# Reading the interface between a minibinder and a Chloroflexus DUF2064 protein

The starting design is a helical minibinder of 93 residues that lays its second helix across the target, a DUF2064 domain-containing protein from Chloroflexus. Every structure and binding outcome here is a computational prediction, and none was measured in an assay.

Target sequence: MQRTTLILDRSSALRETFGIEASWWSNAFVTDLQALVLRVTGVPARVTATIQIAAEAIEGPLLIVSGDTPHLPESRIRDAYTLLDNGADLVIGLCDRGGWYALGVRQSTAIGRIPVTLEDLRPWLDGLQRRGLHVARLPLWFRITYPSDLATLAVALRTMPGNYAPATRHLLGDNASALEREWGA

Starting design: MNLAEEVANFSAEERHILMQRLMIAEAAYYKKNGGYISPEKFDALDELLDALSQPVFDASKEAAKKAMKKFYEAFPDDADTIVELVKLAKRRA

Modelled complex:
């Protein structure tokens, strides 16, 4: 069965916190996520800025990955699809600051409109469960939202193979002195 | 050092830093151990992450204290690493 993975481009949100350099970071993150998805699933990811339009065209199974997680462990993609294959109607990976980094659906028509705000997320999940749908969870993770997250991103990548997230590693190396002045003390 | 007492008194910022470092350490542990983590260890870490995610107030301090103690006891072979994670969270906050 064909698996569809969407990468949700977060460049607009990143511009609010990273300013004019946001496009450099978002491009690196998406590039590395595309490589990750291809490596794990064998199928190229699609990139979108809006999940609702892209998801409506796809008849399950579908996984949406937030485009600001270049450090996403491979297991999160594998486990999401395994859970969907095993009968989960929705798989969700939640973030430390709220929101989600991964959202998988077996059939998009069963879950309705995916909420855009944190306030709407919990009621939506509760509603799916009240309808008898199986909601499965991935472990907690974090998105790269603020420049301060770059130091923690660098730590995460040091625990991963050297070929993991090469575009992001390159950009971190170009900014290493600035990051250490801001966060290294 | 009493790690449970230290973590119980963490600010919201210190909690957040520790949470991120624990998530990274979990992913590395999982990979190192062949994609396996025992239910006891998983539950202890999940309980700690949940406690750290709460706003800082007296009841959540007690929850964080209990969860930290349980977590430290569940990972006896990683004691030095855990101590360093707690110290790092204090320095960075």
């Amino acid at each position: 069965m064909q698996r569809t993975t969407l990468i949700l481009d977060r460049s607009s949100a990143l511009r609010e916190t990273f300013g004019i350099e946001a496009s450099w970071w978002s491009n690196a993150f998406v590039t590395d996520l595309q490589a990750l998805v291809l490596r794990v699933t064998g199928v190229p990811a699609r990139v979108t800025a809006t999940i609702q339009i892209a998801a409506e065209a796809i008849e399950g199974p579908l996984l949406i990955v937030s485009g600001d997680t270049p450090h996403l462990p491979e297991s999160r993609i594998r486990d999401a699809y395994t859970l969907l294959d095993n009968g989960a109607d929705l798989v969700i990976g939640l973030c430390d600051r709220g929101g989600w980094y991964a959202l998988g659906v077996r059939q998009s028509t069963a879950i309705g409109r995916i909420p855009v705000t944190l306030e709407d997320l919990r009621p939506w999940l509760d509603g799916l469960q009240r309808r008898g749908l199986h909601v499965a969870r991935l472990p907690l993770w974090f998105r790269i939202t603020y420049p301060s997250d770059l130091a923690t991103l660098a730590v995460a990548l040091r625990t991963m193979p050297g070929n993991y997230a090469p575009a992001t590693r390159h950009l971190l190396g170009d900014n290493a002195s600035a990051l250490e002045r801001e966060w290294g003390a | 050092m009493n790690l449970a007492e230290e973590v119980a008194n963490f600010s919201a910022e210190e909690r957040h830093i520790l949470m991120q470092r624990l998530m990274i350490a979990e992913a590395a542990y999982y990979k190192k151990n062949g994609g396996y983590i025992s239910p006891e260890k998983f539950d202890a870490l999940d309980e700690l992450l949940d406690a750290l995610s709460q706003p800082v107030f007296d009841a959540s301090k007690e929850a964080a204290k209990k969860a930290m103690k349980k977590f430290y006891e569940a990972f006896p072979d990683d004691a030095d690493t855990i101590v360093e994670l707690v110290k790092l969270a204090k320095r960075r906050a």

On binder helix 2, H16 and Q20 hydrogen-bond to target D96, and Q20 also bonds to target T152. The binder's M23, I24 and A27 cover a nonpolar surface formed by target L140, W141, F142, V155 and A156, while its R21 rests against target V155 and its K31 against target P161. From helix 3, binder L49 meets target L140. From helix 5, binder R92 reaches target W183.

Each round makes substitutions in the binder and compares the variant with the working design, the best one so far.

## The flank by target V155 and W183

Round 1. Does R92→M damage predicted binding to the target?

Result: It does; predicted binding suffers. R92 lies against target W183 and hydrogen-bonds to its backbone. A methionine side chain cannot donate that bond, and here it finds no lasting contact in exchange, which probably accounts for the loss. The starting design stays.

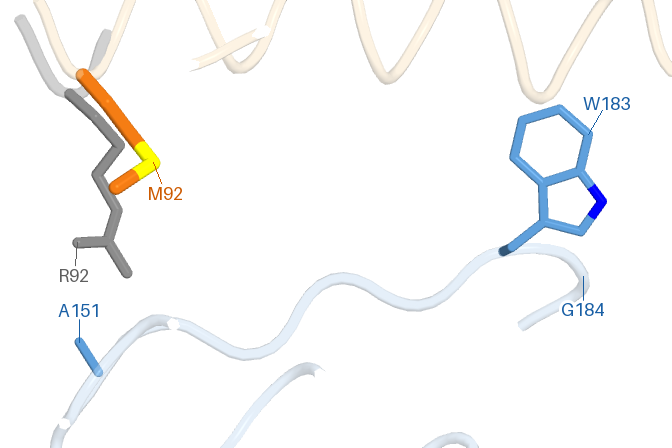
R92→M near target A151, W183 and G184, with the old side chain in gray, the new one in orange and target residues in blue. Each close-up shows one of several predicted models, with close polar atoms joined by dashes; a bond that most other predictions lack is treated as absent in the text.

Round 2. If we make R21→K, do we lose predicted affinity?

Result: Yes, predicted affinity falls steeply. Arginine rests on target V155, whereas the lysine variant cannot be placed reliably on the target. Keeping the positive charge is evidently not enough, though the contacts do not explain so large a drop.

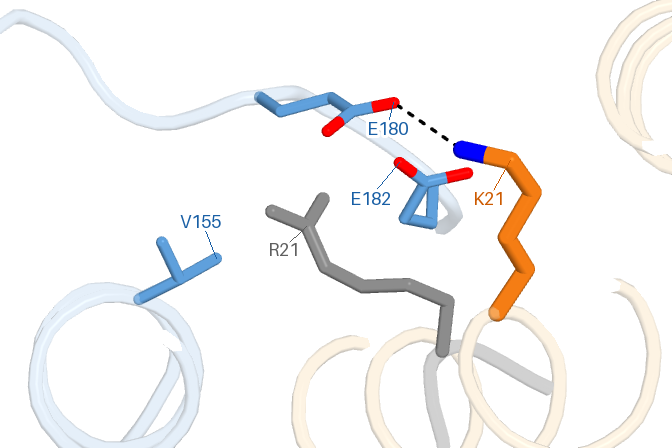
R21→K with target V155, E180 and E182.

Round 3. Assume R21→E is introduced. Is binding predicted to drop?

Result: Yes, it is predicted to drop. Where arginine leans on target V155, glutamate only grazes target T152, V155 and W183. A carboxylate is probably a poor neighbor for this largely nonpolar patch. Binder R92 gains a hydrogen bond to target T152, but the starting design remains ahead.

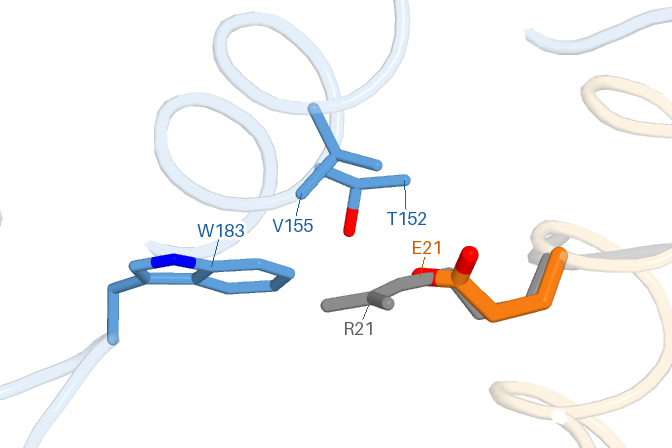
R21→E with target T152, V155 and W183.

Round 4. Is modelled binding preserved in the R21→L variant?

Result: It is preserved and, by prediction, greatly improved. Leucine only brushes target T152 and V155, so closer contact does not explain the gain. Since arginine, lysine and glutamate all fare worse, a reasonable inference is that a charge of either sign is costly beside V155, where it may be partly cut off from water. R21→L enters the working design.

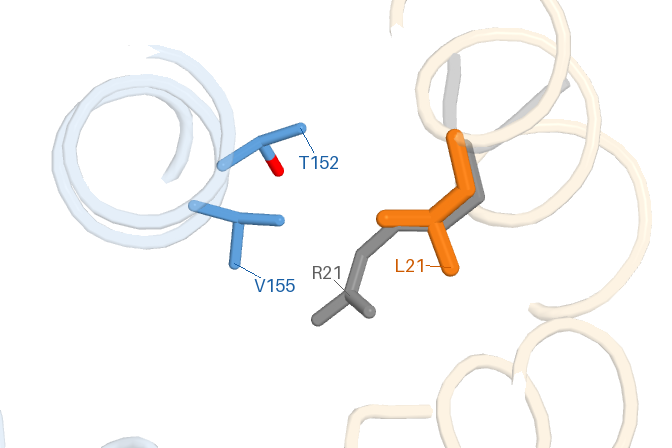
R21→L with target T152 and V155.

## The face of helix 2 and the end of helix 5

Round 5. Is predicted binding lost with I24→V + Y30→T + R92→Q?

Result: Yes, predicted binding declines. Valine, a carbon shorter than isoleucine, keeps target F142 and A156 but no longer reaches V155. In the working design, Y30 lies on target S75 and hydrogen-bonds to target D79; threonine does neither. Q92 gives up arginine's hold on target W183 for a faint touch on E182.

Binder L21 and L85 settle against target T152 and V155, respectively, without making up the difference. Any of the substitutions could be responsible, and none is kept.

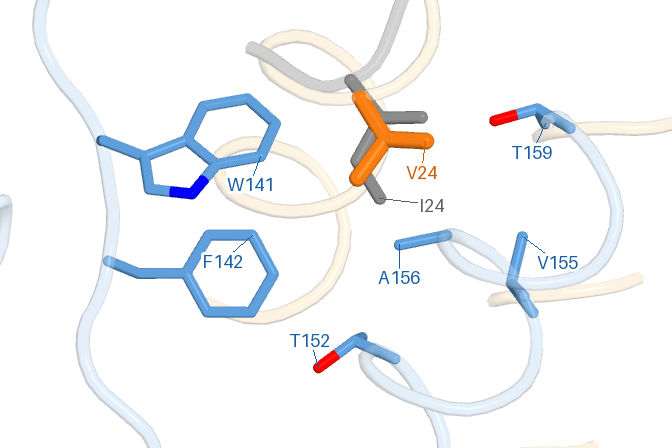
I24→V with target F142, V155, A156 and their neighbors.

Round 6. Does Q20→M + M23→W + R92→M damage computed binding?

Result: It does; computed binding suffers badly. The variant has no dependable placement, so only the old contacts offer clues. Q20 links target D96 and T152 through hydrogen bonds that methionine cannot reproduce. M23 fits against target D96, L140, W141 and F142, where a rigid tryptophan may be too bulky. R92's bond to the target W183 backbone is also removed. These effects cannot be separated, and the variant is dropped.

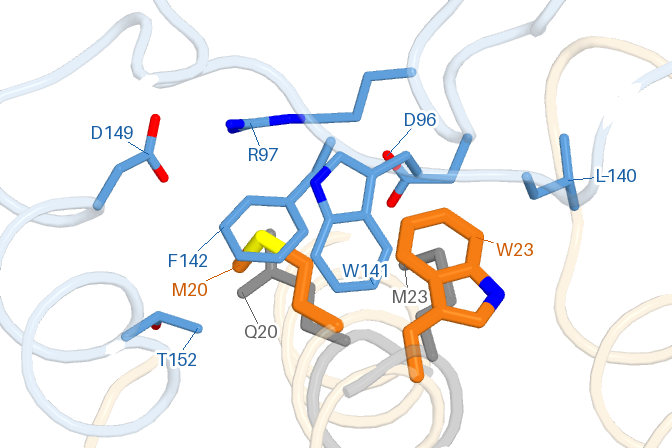
Q20→M + M23→W with target D96, L140, W141, F142 and T152.

Round 7. If we make R92→M alone in the working design, do we lose predicted affinity?

Result: No, we are predicted to gain it. Position 92 gives up target W183, and the flexible, nonpolar methionine settles against target A151, T152 and V155. Binder I24 also picks up target T159.

The same substitution hurts in round 1, and the two backgrounds differ only at position 21. Leucine there plausibly leaves the surface around target V155 open to methionine in a way that arginine does not. R92→M is carried forward.

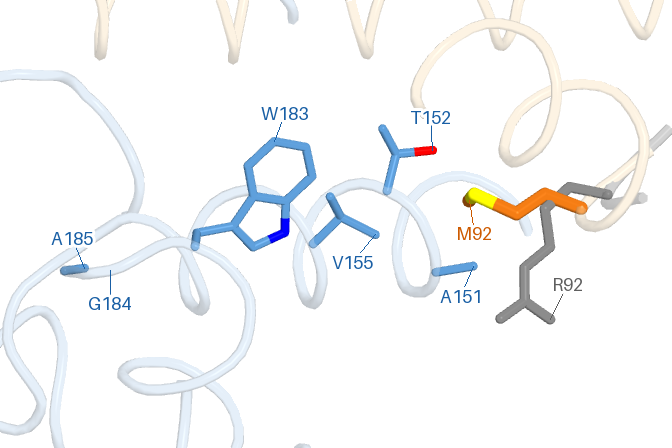
R92→M with target A151, T152, V155 and W183.

## The rim by target W183 and P161

Round 8. Assume L85→I is introduced. Is binding predicted to drop?

Result: No, it is predicted to stay about level. L85, on helix 5, has no persistent target contact, and isoleucine only skims target W183. Exchanging similar nonpolar side chains at this margin seems to matter little, so leucine stays.

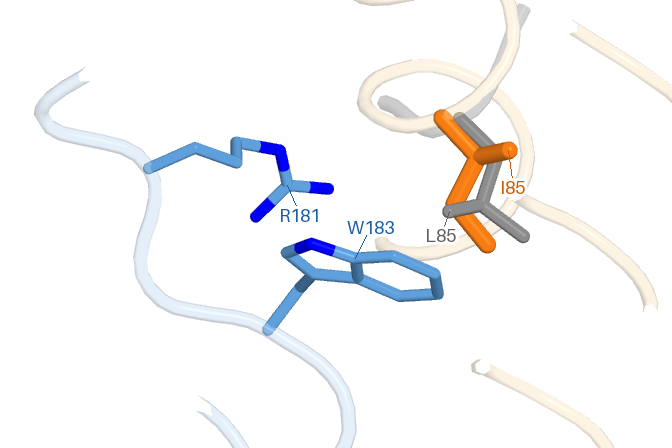
L85→I with target R181 and W183.

Round 9. Is modelled binding preserved in the K31→R + E84→K + L85→I variant?

Result: Yes, modelled binding is essentially preserved. K31 only grazes target P161, whereas arginine hydrogen-bonds to the backbone of target T159 and lies against M160. Binder positions 84 and 85 previously have no stable partner; now K84 brushes target E182 and I85 rests on target W183. The added contacts bring no clear benefit, and the working design is unchanged.

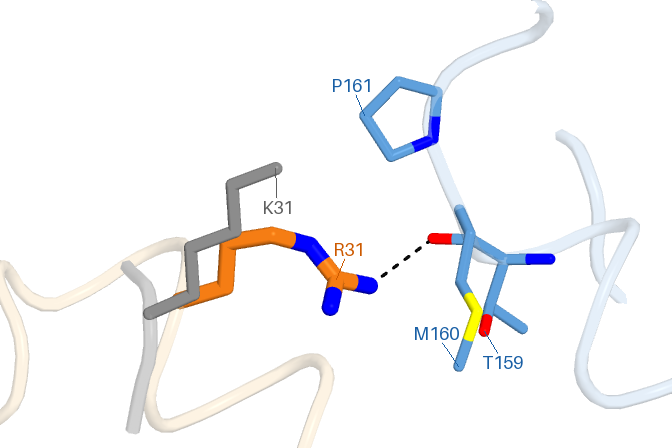
K31→R with target T159, M160 and P161.

Round 10. Is predicted binding lost with K31→R alone?

Result: No, predicted binding is preserved at about the same level. Arginine again trades a light touch on target P161 for the T159 backbone bond and contact with M160, while binder A25 and T81 meet target W183. A hydrogen bond at the rim may gain little because it replaces one to water. The variant is not adopted.

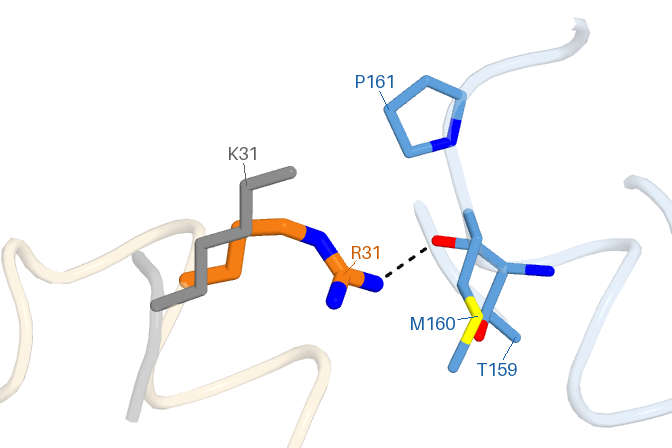
K31→R beside target T159, M160 and P161.

Round 11. Does A27→W damage predicted binding to the target?

Result: It doesn't; predicted binding is stable. Alanine touches target P73 and W141, and tryptophan keeps both while extending to T159, M160 and P161. Binder Q20 gains a hydrogen bond to target D149, but binder Y30 loses target S75 and D79. The gains and losses may cancel, and alanine stays.

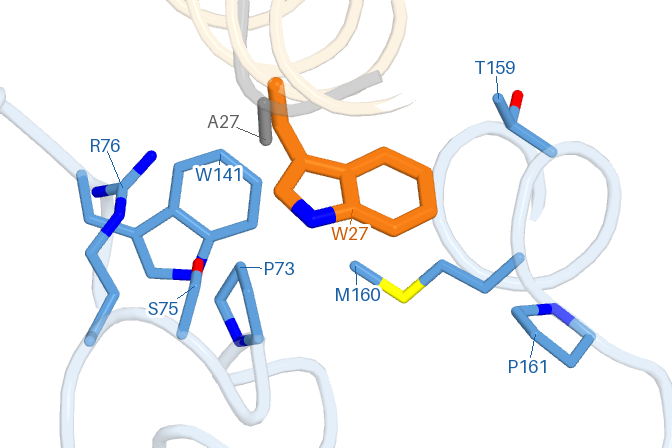
A27→W with target P73, W141, T159, M160 and P161.

Round 12. If we make E84→K, do we lose computed affinity?

Result: No, computed affinity is roughly kept. Neither side chain holds a contact with the target, which probably explains why even reversing the charge has so little effect. The working design retains E84.

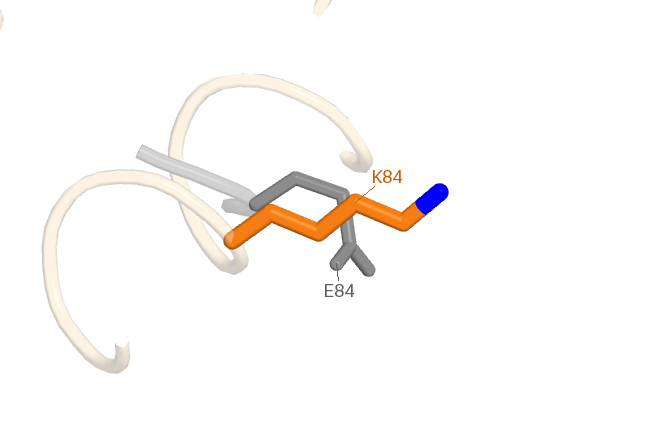
E84→K, with no target residue near enough to be drawn.

## Along the target loop from P139 to F142, and its surroundings

Round 13. Assume Q20→M + I24→V + A27→E is introduced. Is binding predicted to drop?

Result: Yes, it is predicted to drop sharply. M20 still lies against target F142 and T152 but lacks glutamine's hydrogen bonds to D96 and T152. V24 again falls short of target V155. E27 forms a salt bridge with target R76 while losing alanine's contact with target W141, and binder Y30 lets go of target S75 and D79.

Losing central hydrogen bonds and nonpolar contact together probably outweighs the new charge pair, though no single substitution can be blamed. None is retained.

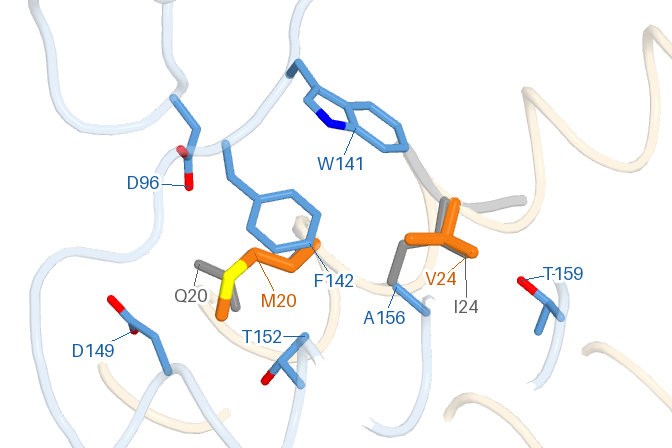
Q20→M + I24→V with target D96, F142, T152, A156 and T159.

Round 14. Is modelled binding preserved in the Q20→N + M23→Y + L88→Y variant?

Result: No, modelled binding is greatly reduced. Asparagine carries glutamine's amide on a shorter arm, and it bonds to target T152 but misses D96. Y23 meets the same target residues as methionine, and Y88 sits more fully on target V155 and W183 than leucine does. Elsewhere, binder A27 loses target P73, and binder Y30 loses target S75 and D79.

The missing bond to D96 is a plausible cause, but either new ring could also disturb the fit. The working design stands.

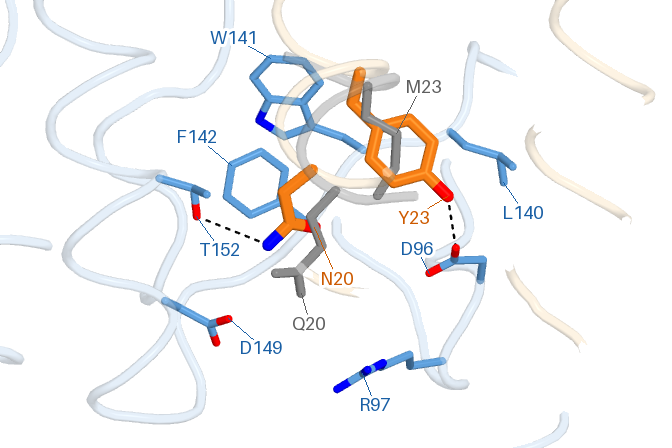
Q20→N + M23→Y with target D96, L140, W141, F142 and T152.

Round 15. Is predicted binding lost with E26→M?

Result: No, it is predicted to remain much the same. Glutamate grazes target P139, and methionine finds no lasting partner. Binder A27 again loses target P73, and binder Y30 loses target S75 and D79, which suggests that these outer contacts are dispensable. E26 stays.

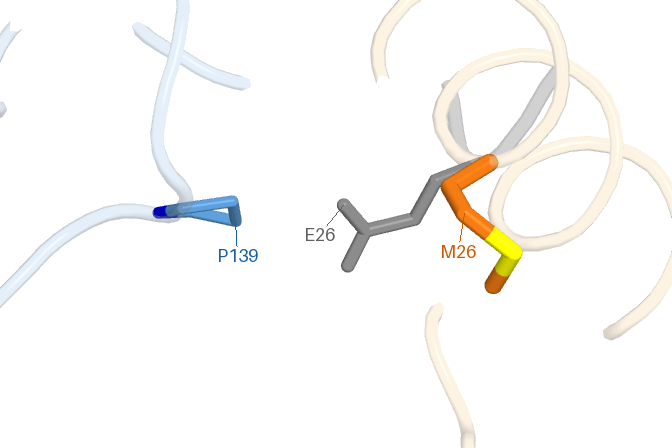
E26→M with target P139.

Round 16. Does A25→F + K31→R + L45→Y damage computed binding?

Result: It doesn't; computed binding improves. F25, like alanine, has no stable target contact. Y45, on helix 3, lightly touches target L140, where leucine makes no regular contact. R31 bonds to the target T159 backbone and sits more closely on P161 than lysine does. Binder E26 gains a salt bridge with target R76, while binder A27 loses target P73.

K31→R alone is neutral in round 10, so the gain appears to need at least one of the aromatic residues. They may adjust how the binder's helices sit, but the contacts do not settle this. All three substitutions join the working design.

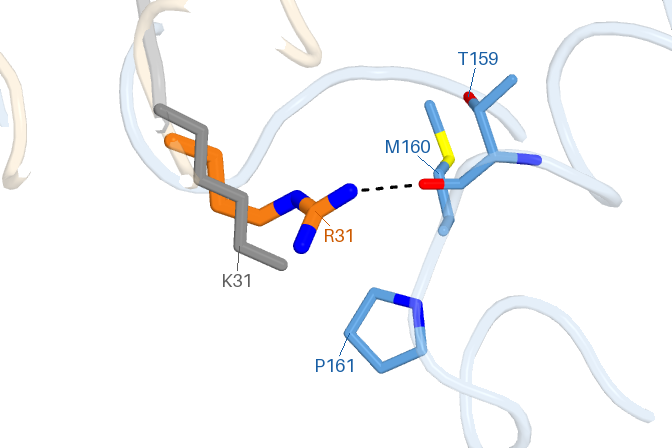
K31→R next to target T159, M160 and P161.

Round 17. If we make L49→I, do we lose predicted affinity?

Result: No, predicted affinity is about the same. Leucine rests on target L140, while isoleucine, which branches nearer the backbone, only skims it. Target W183 gains contact with binder F25 and loses it with binder L88. These small shifts seem to balance, and L49 stays.

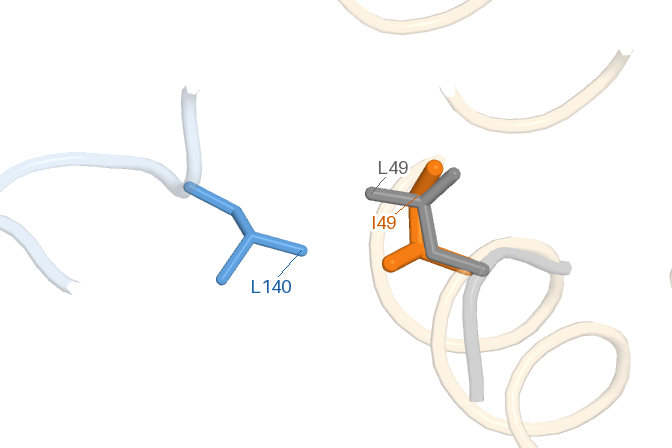
L49→I with target L140.

## The whole interface

The best design overall comes from round 16 and carries R21→L + A25→F + K31→R + L45→Y + R92→M. It is predicted to bind far better than the start, with a confidently modelled interface.

Final design: MNLAEEVANFSAEERHILMQLLMIFEAAYYRKNGGYISPEKFDAYDELLDALSQPVFDASKEAAKKAMKKFYEAFPDDADTIVELVKLAKRMA

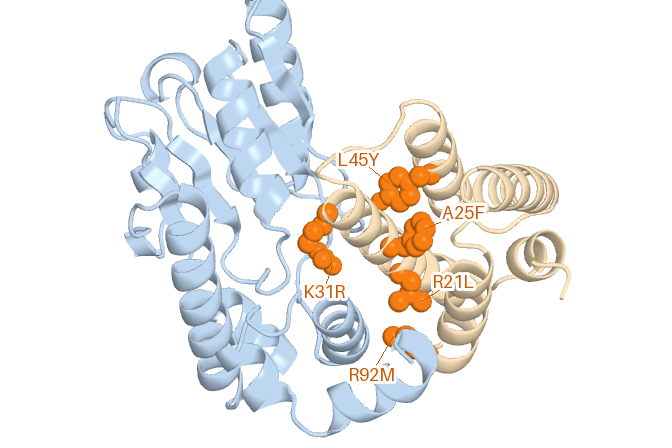
The final complex, with the target in pale blue, the binder in pale orange and side chains that differ from the start as orange spheres.

The predictions favor an interface carried by binder helix 2. At its polar end, H16 bonds to target D96, and Q20 has the length to bridge target D96 and T152. Nonpolar M23 and I24 cover the surface around target F142, with A27 against target W141 and L49 against target L140. Every variant that replaces Q20, M23 or I24 fares worse, although each carries other substitutions too.

Beside target V155, the predictions favor uncharged, nonpolar side chains: leucine at binder position 21 and, once that is present, methionine at 92. They favor F25, R31 and Y45 as a set, and tolerate the single substitutions tried at binder positions 26, 27, 49, 84 and 85. They argue against placing a charge at 21, against combinations that break Q20's bridge or shorten I24, and against counting on extra rim contacts alone to strengthen binding.